Editing a minibinder for a SPASM domain protein

How can a small protein grip a surface that mixes greasy side chains, which favor burial, with amides, charges and backbone groups, which need polar partners once water is displaced? A 63-residue minibinder faces this problem on its target, a 4Fe4S-binding SPASM domain-containing protein from an Armatimonadota bacterium. All structures and outcomes here are computed rather than measured, and real binding may differ.

Target sequence: MDSQCEPFKCCTLCGSRWSGLERFVLDTELKVEGYQANFVDPDYGLFLVTHDIDGCGTTLAVWANDFRHLYTGPVYAERHTGQEHCTGRCLERNLVEACDAPCDMAWVRHVLQWLRRHELPPHLAAAAS

Starting binder: DEFLEAFKRFKGSKIEHAQTSESDGRATVRIYFKVNGERVLLTVEAESDEEYNEVLRAIAELL

Backbone model:
């Protein structure tokens, strides 16, 4: 058992620690590289984030599920991957743009935008201050 | 699995680019590492959803 409180994430290369999700999202030295989709369960896909500082540069992985509470919009039940109107973004890990389709993968891509912007949504920003 | 063992060898290395794709009902994980200034490519094709989830779990534990 770790003798310290577990951080939200610890860098596997340089040992930097993010004590909470909020610090992780707001850290401008973390660069989103992509989303490794999980087509069985979108909650357990991975956000891939590079710790972009001198002396590190490793890519970290964090579960999409750990960020689900950043999302307050509609959650859909239907999977649109491979359908005519799907842009195919979830098939390309390095494509990080949001998806507006009524797809059960779309919430993940919207959450990813908060990480890319290094901002918290309003319902969490007030609590973090 | 041979991919997971190779992947563990590169824990702590800089991952310059990681890529995945899905085709023909299989998910492929391709990961490029920068190891001692050289780029190394690891590739695995997951043969089932269960195997794919196991690969993702291993990545989450190692990165």
């Amino acid at each position: 058992m770790d003798s310290q409180c577990e951080p939200f994430k610890c860098c596997t290369l340089c040992g930097s620690r993010w004590s909470g999700l909020e610090r992780f999202v707001l850290d401008t030295e973390l660069k989103v590289e992509g989303y490794q989709a999980n087509f069985v369960d979108p909650d357990y896909g991975l956000f891939l984030v590079t710790h972009d500082i001198d002396g590190c540069g490793t890519t970290l992985a964090v579960w999409a599920n750990d960020f689900r509470h950043l999302y307050t919009g509609p959650v859909y039940a239907e999977r649109h991957t491979g359908q005519e109107h799907c842009t195919g973004r979830c098939l390309e890990r390095n494509l990080v743009e949001a998806c507006d389709a009524p797809c059960d993968m779309a919430w993940v891509r919207h959450v990813l935008q908060w990480l890319r912007r290094h901002e918290l949504p309003p319902h969490l920003a007030a609590a973090a201050s | 699995d041979e991919f997971l063992e190779a992947f563990k060898r590169f824990k702590g290395s800089k991952i310059e680019h990681a890529q995945t794709s899905e085709s023909d009902g299989r998910a492929t994980v391709r990961i490029y590492f920068k190891v001692n200034g050289e780029r190394v490519l690891l590739t695995v094709e997951a043969e089932s959803d269960e195997e794919y989830n196991e690969v993702l779990r291993a990545i989450a534990e190692l990165l």

Each design edits the baseline, the best binder so far.

1. Is threonine 20 to histidine bad news for binding? Result: Yes, predicted binding suffers. Thr20, on the binder's first strand, hydrogen-bonds to and rests against target Gln36. With histidine, no reliable complex emerges, perhaps because the ring cannot reproduce that close fit.

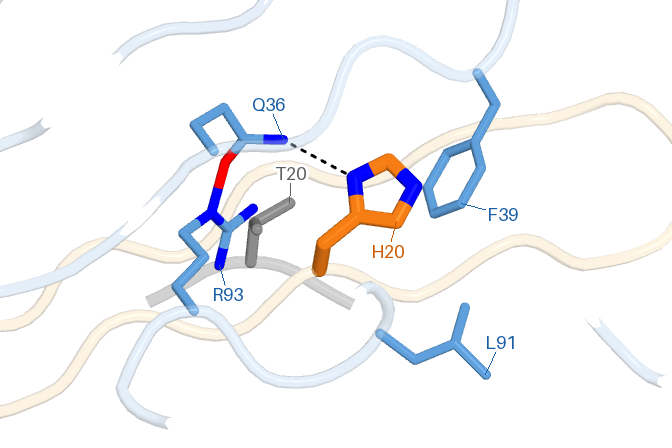
Threonine 20 to histidine near target Gln36 and Phe39, with the old side chain gray, the new orange and target residues blue. These views use one predicted model apiece and draw its polar contacts as dashes; the discussion ignores those that don't recur across predictions.

2. How does predicted affinity respond to leucine 63 to glutamine? Result: It holds about steady, and leucine stays. Both versions of the binder's last residue lie against target Leu60 and bond to target Lys9 through their backbone. Glutamine loses a hydrogen bond to target Thr12 but gains others to the backbone of target Thr59 and Ala61, apparently an even trade.

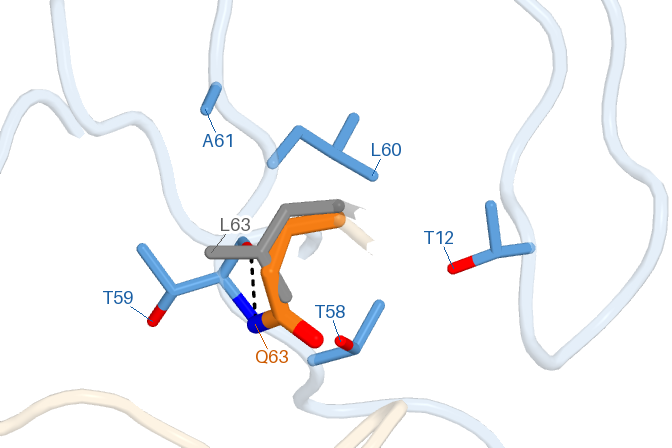
Leucine 63 to glutamine near target Thr59, Leu60 and Ala61.

3. How do lysine 14 to arginine, alanine 27 to tyrosine and asparagine 53 to glutamine alter recognition? Result: Predicted recognition improves greatly, making this the baseline. In a binder loop, Arg14 forms a salt bridge that lysine lacked, reaching target Glu33 despite the positive target Lys31 nearby. On the second helix, Gln53 keeps the hydrogen bond to target Asn38 and adds packing against target Val40, which binder Tyr27 grazes. No single edit can take the credit.

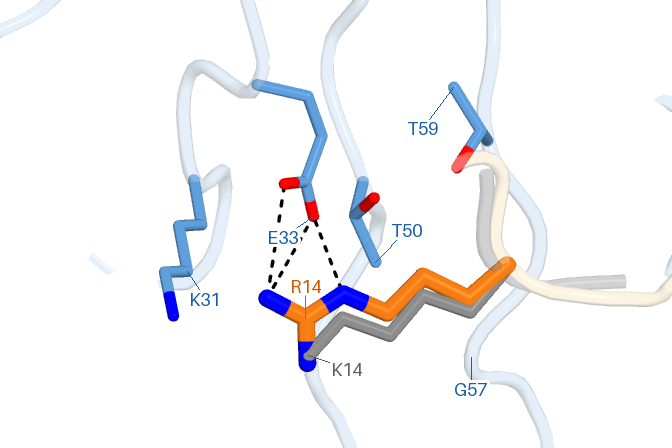
Lysine 14 to arginine near target Lys31 and Glu33, with the old binder overlaid on the new pose.

4. What's the likely effect of serine 13 to valine, threonine 20 to valine and leucine 62 to arginine? Result: A predicted loss in binding. Binder Val13 gains a backbone bond with target Thr59, and position 62 stays peripheral. Val20 still meets target Phe39 but has no hydroxyl to bond with target Gln36, a plausible cost.

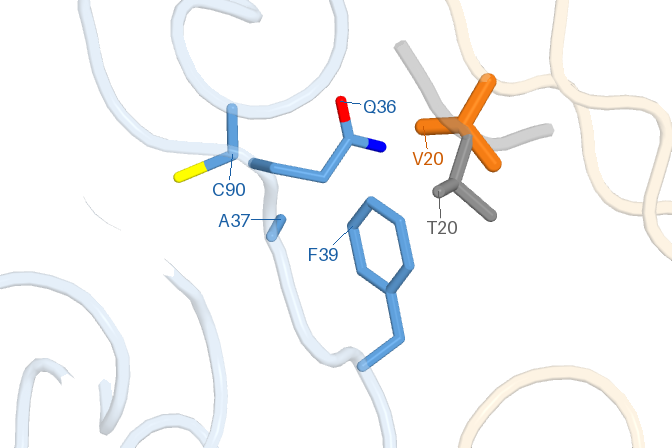
Threonine 20 to valine near target Gln36 and Phe39.

5. Are glutamine 19 to histidine, aspartate 49 to glutamate and tyrosine 52 to phenylalanine bad news? Result: Yes, predicted binding suffers badly, with no dependable pose. Tyr52, on the binder's second helix, hydrogen-bonds to the backbone of target Ala37 and Phe39. Phenylalanine lacks the necessary hydroxyl, though the other edits may contribute, especially as binder Asp49 lies against target Val40.

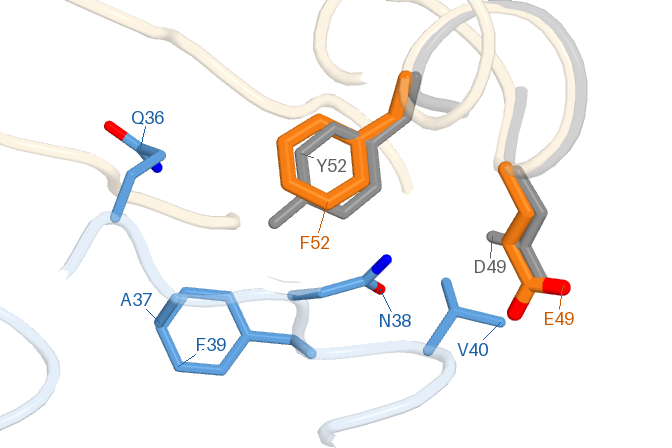
Tyrosine 52 to phenylalanine and aspartate 49 to glutamate beside target Gln36 through Val40.

6. What happens to predicted affinity with leucine 63 to valine? Result: It hardly moves, and the baseline stands. The smaller valine still covers target Leu60 and Ala61, and swaps a backbone bond to target Thr12 for one to Ala61. This end seems tolerant, perhaps because its backbone does much of the work.

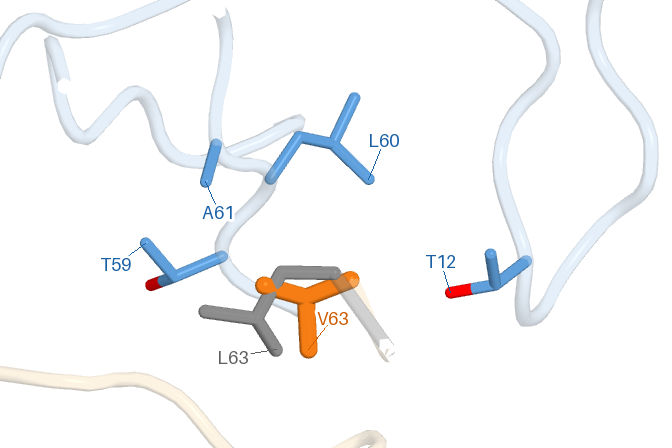
Leucine 63 to valine near target Leu60 and Ala61.

7. How does tyrosine 52 to valine alter recognition? Result: Predicted recognition worsens sharply. Tyrosine packs against target Asn38 and Val40 while bonding to that loop's backbone, whereas valine only brushes Asn38. This lone edit suggests that the ring's reach, its hydroxyl or both matter.

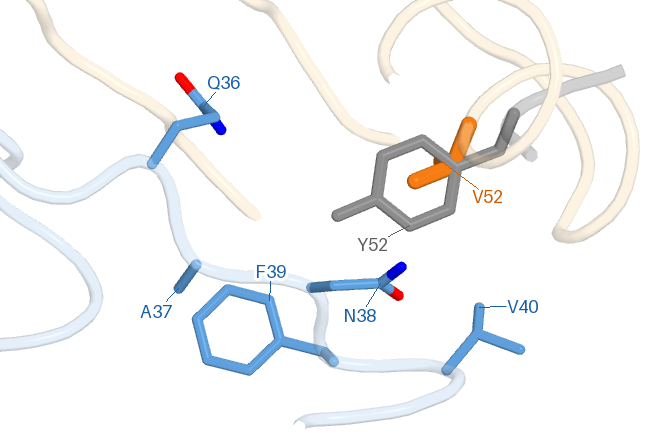
Tyrosine 52 to valine near target Asn38 and Val40.

8. What's the likely effect of glutamine 19 to tyrosine, leucine 56 to arginine and leucine 63 to isoleucine? Result: A large predicted loss, without a trustworthy pose. Binder Leu56 sits against target Gln36 and Asn38, where a long, charged arginine may fit poorly, but the three edits cannot be separated.

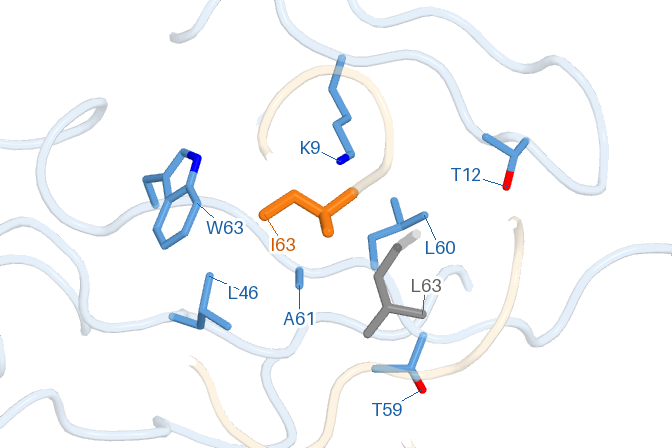
Leucine 63 to isoleucine near target Leu60, Ala61 and Trp63.

9. Is alanine 18 to leucine bad news? Result: Yes, predicted binding suffers. On the first strand, leucine presses against target Gln36 and Leu48, which alanine scarcely reaches. However, binder Thr20 and Tyr52 lose packing on target Phe39 and Asn38 respectively, and binder Gly12 loses its bond to target Thr58. Leucine's bulk may nudge other contacts apart.

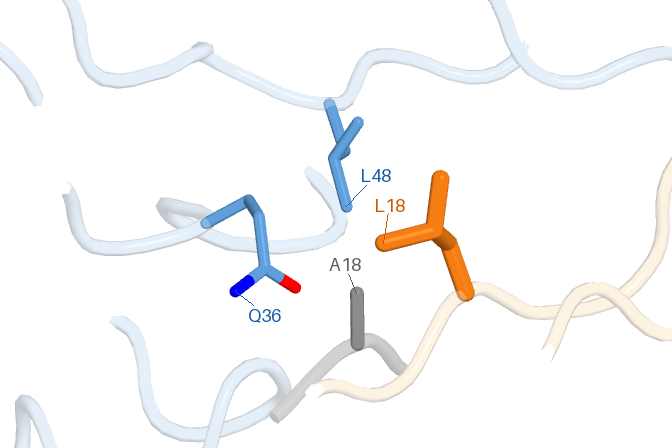
Alanine 18 to leucine near target Gln36 and Leu48.

10. How does predicted affinity respond to isoleucine 15 to lysine, tyrosine 52 to asparagine and glutamine 53 to asparagine? Result: It falls steeply, and the binder cannot be placed reliably. The edits replace Ile15, which leans on target Thr59, and shorten two side chains that reach target Asn38 and Val40. Losing tyrosine is probably part of the damage.

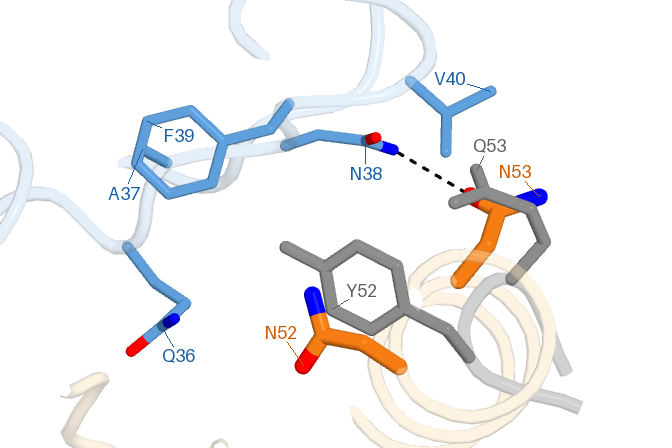
Tyrosine 52 and glutamine 53, each to asparagine, near target Asn38 and Val40.

11. How does tyrosine 52 to alanine alter recognition? Result: Predicted recognition is far worse. Alanine makes no lasting contact, the binder shifts, and its Arg14 loses the salt bridge to target Glu33. Tyr52 appears to hold even distant contacts in register.

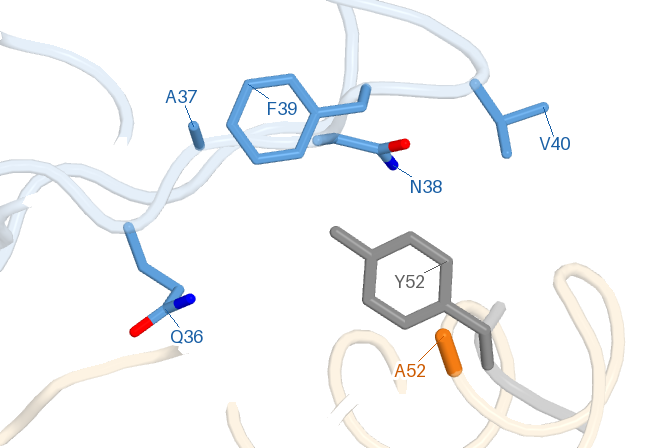
Tyrosine 52 to alanine beside target Gln36 through Val40.

12. What's the likely effect of glycine 12 to arginine, glutamate 16 to aspartate and leucine 56 to glutamine? Result: A large predicted loss, with no convincing complex. In the baseline, Gly12 bonds through its backbone to target Thr58, Glu16 skims target Glu33, and Leu56 covers target Gln36 and Asn38. Reduced loop flexibility or poorer helix packing could be responsible.

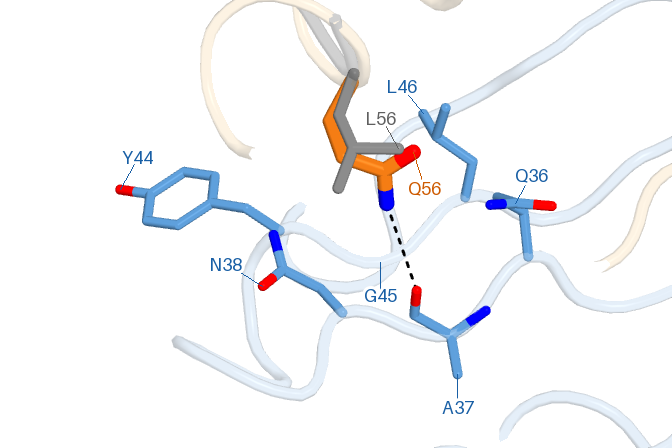
Leucine 56 to glutamine near target Gln36, Asn38 and Leu46.

13. Are glycine 12 to threonine, serine 13 to isoleucine and tyrosine 32 to glutamate bad news? Result: Yes, predicted binding suffers. The binder moves, losing the Gly12 bond to target Thr58 and the Arg14 bridge to target Glu33, while its Glu32 hardly reaches target Arg93. Adjacent beta-branched residues, which restrict the backbone, may distort the loop.

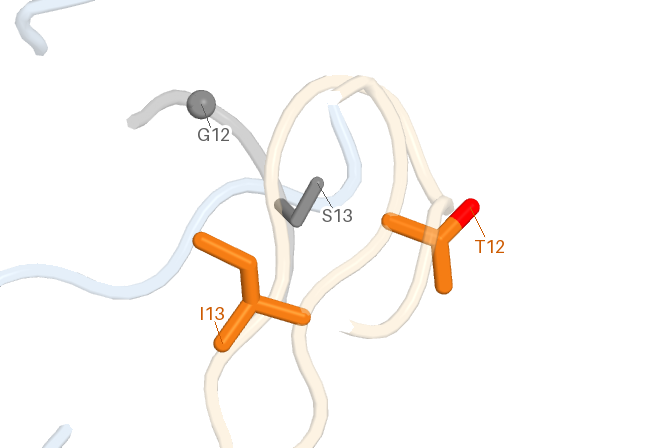
Glycine 12 to threonine and serine 13 to isoleucine, with the old binder overlaid on the new pose.

14. What happens to predicted affinity with glutamate 16 to aspartate? Result: It rises, and Asp16 joins the baseline. Both first-strand acids only skim target Glu33, and aspartate also grazes target Asn94, so the contacts do not explain the gain. Design 12's loss now looks attributable to its other edits.

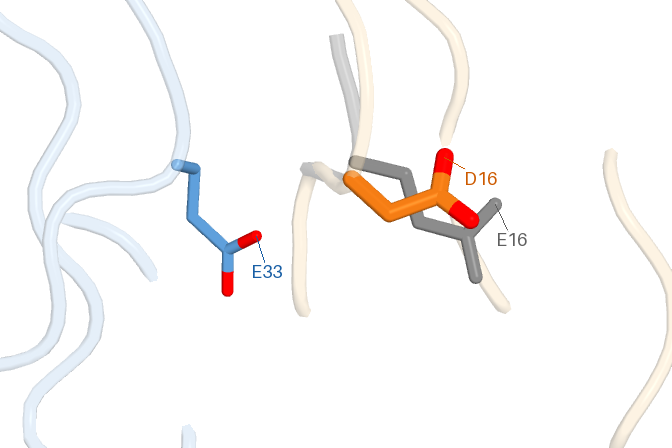
Glutamate 16 to aspartate near target Glu33.

15. How do glycine 12 to histidine, alanine 18 to asparagine and arginine 39 to glutamate alter recognition? Result: Predicted recognition improves, and all three are kept. His12 trades the backbone bond to target Thr58 for packing on target Leu13, while binder Lys11 takes up that bond. Position 18 switches its packing from target Gln36 to Leu48. On the third strand, Glu39 turns a like-charge encounter with target Arg93 into a salt bridge, an appealing explanation that is not tested alone.

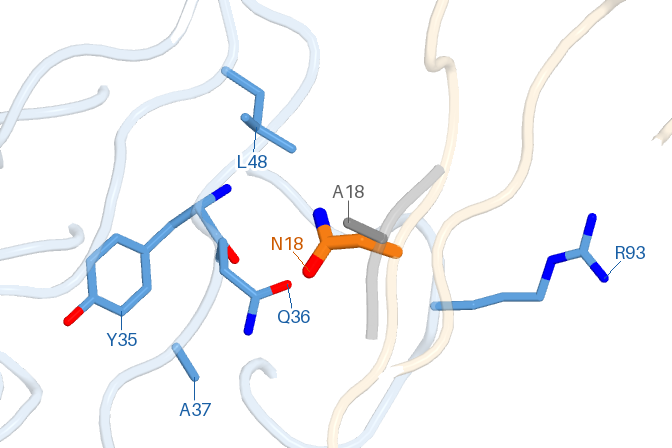
Alanine 18 to asparagine near target Gln36, Leu48 and Arg93.

16. What's the likely effect of threonine 20 to tyrosine, tyrosine 52 to tryptophan and glutamine 53 to valine? Result: A large predicted loss, leaving no credible pose. Each replaced side chain hydrogen-bonds to the target between Gln36 and Phe39. The bigger rings may crowd this stretch, and valine's side chain cannot hydrogen-bond.

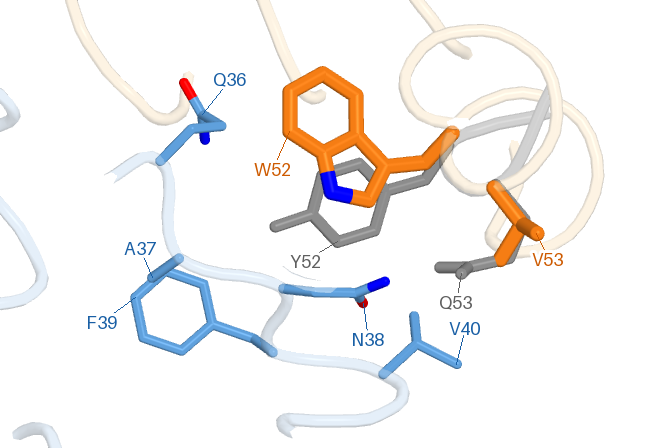
Tyrosine 52 to tryptophan and glutamine 53 to valine near target Asn38 and Phe39.

17. Are histidine 17 to alanine, threonine 20 to serine and glutamate 39 to glutamine bad news? Result: Yes, predicted binding suffers severely. The binder repositions and all three sites disengage. Gone are His17's packing on target Arg93 and Asn94, Thr20's bond to target Gln36, and Glu39's bridge to target Arg93.

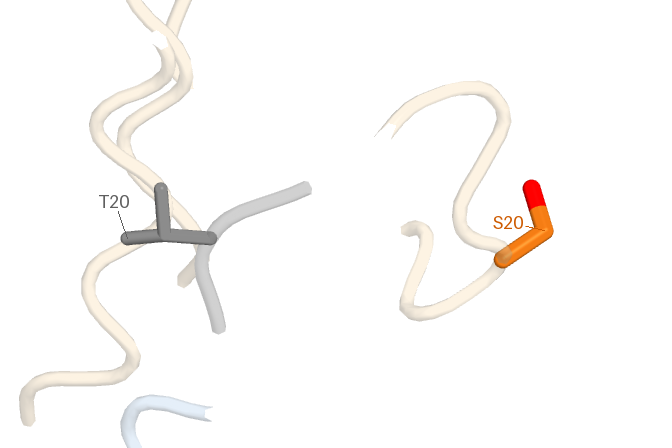
Threonine 20 to serine, with the old binder overlaid on the new pose.

18. How does predicted affinity respond to threonine 20 to serine alone? Result: It falls steeply, so this edit could suffice to explain design 17. Serine keeps the hydroxyl, yet loses hold of target Gln36 and Phe39 as the binder shifts. Threonine's methyl group probably supplies packing and helps orient the hydroxyl.

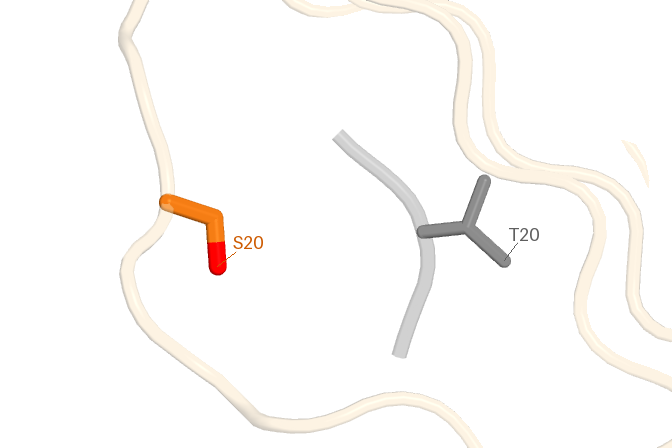
Threonine 20 to serine alone, with the old binder overlaid on the new pose.

The best binder is design 15, which also carries the edits of designs 3 and 14. Its interface is confidently modelled, and it is predicted to bind far better than the start.

Final sequence: DEFLEAFKRFKHSRIDHNQTSESDGRYTVRIYFKVNGEEVLLTVEAESDEEYQEVLRAIAELL

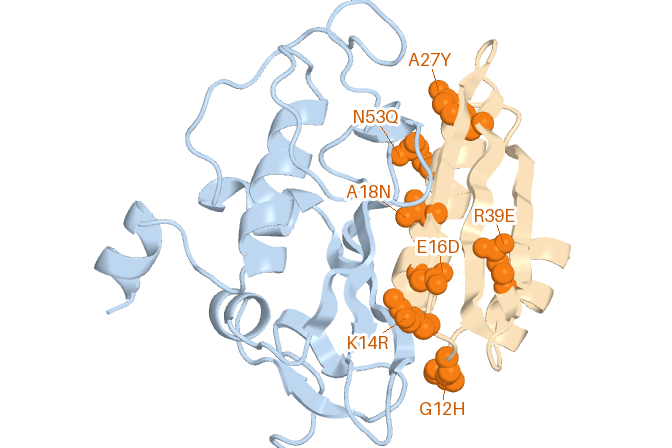
The final complex, with the target pale blue, the binder pale orange and side chains that differ from the start as orange spheres.

What does this target want? The predictions favor side chains that both pack and hydrogen-bond along target Gln36 to Val40, above all binder Thr20 and Tyr52, with Gln53 and the nonpolar Leu56 alongside. Binder Ile15, Ile59 and Ala60 add hydrophobic contact with target Thr59, Leu46 and Trp63. Favored designs also pair binder Arg14 with target Glu33 and binder Glu39 with target Arg93, though both arrive with other edits. Binder position 16 does better with aspartate than glutamate, and position 63 accepts leucine, valine or glutamine. The predictions argue against replacing Thr20 even with a close relative, shrinking Tyr52, placing leucine at binder position 18 and, less certainly, making position 56 polar.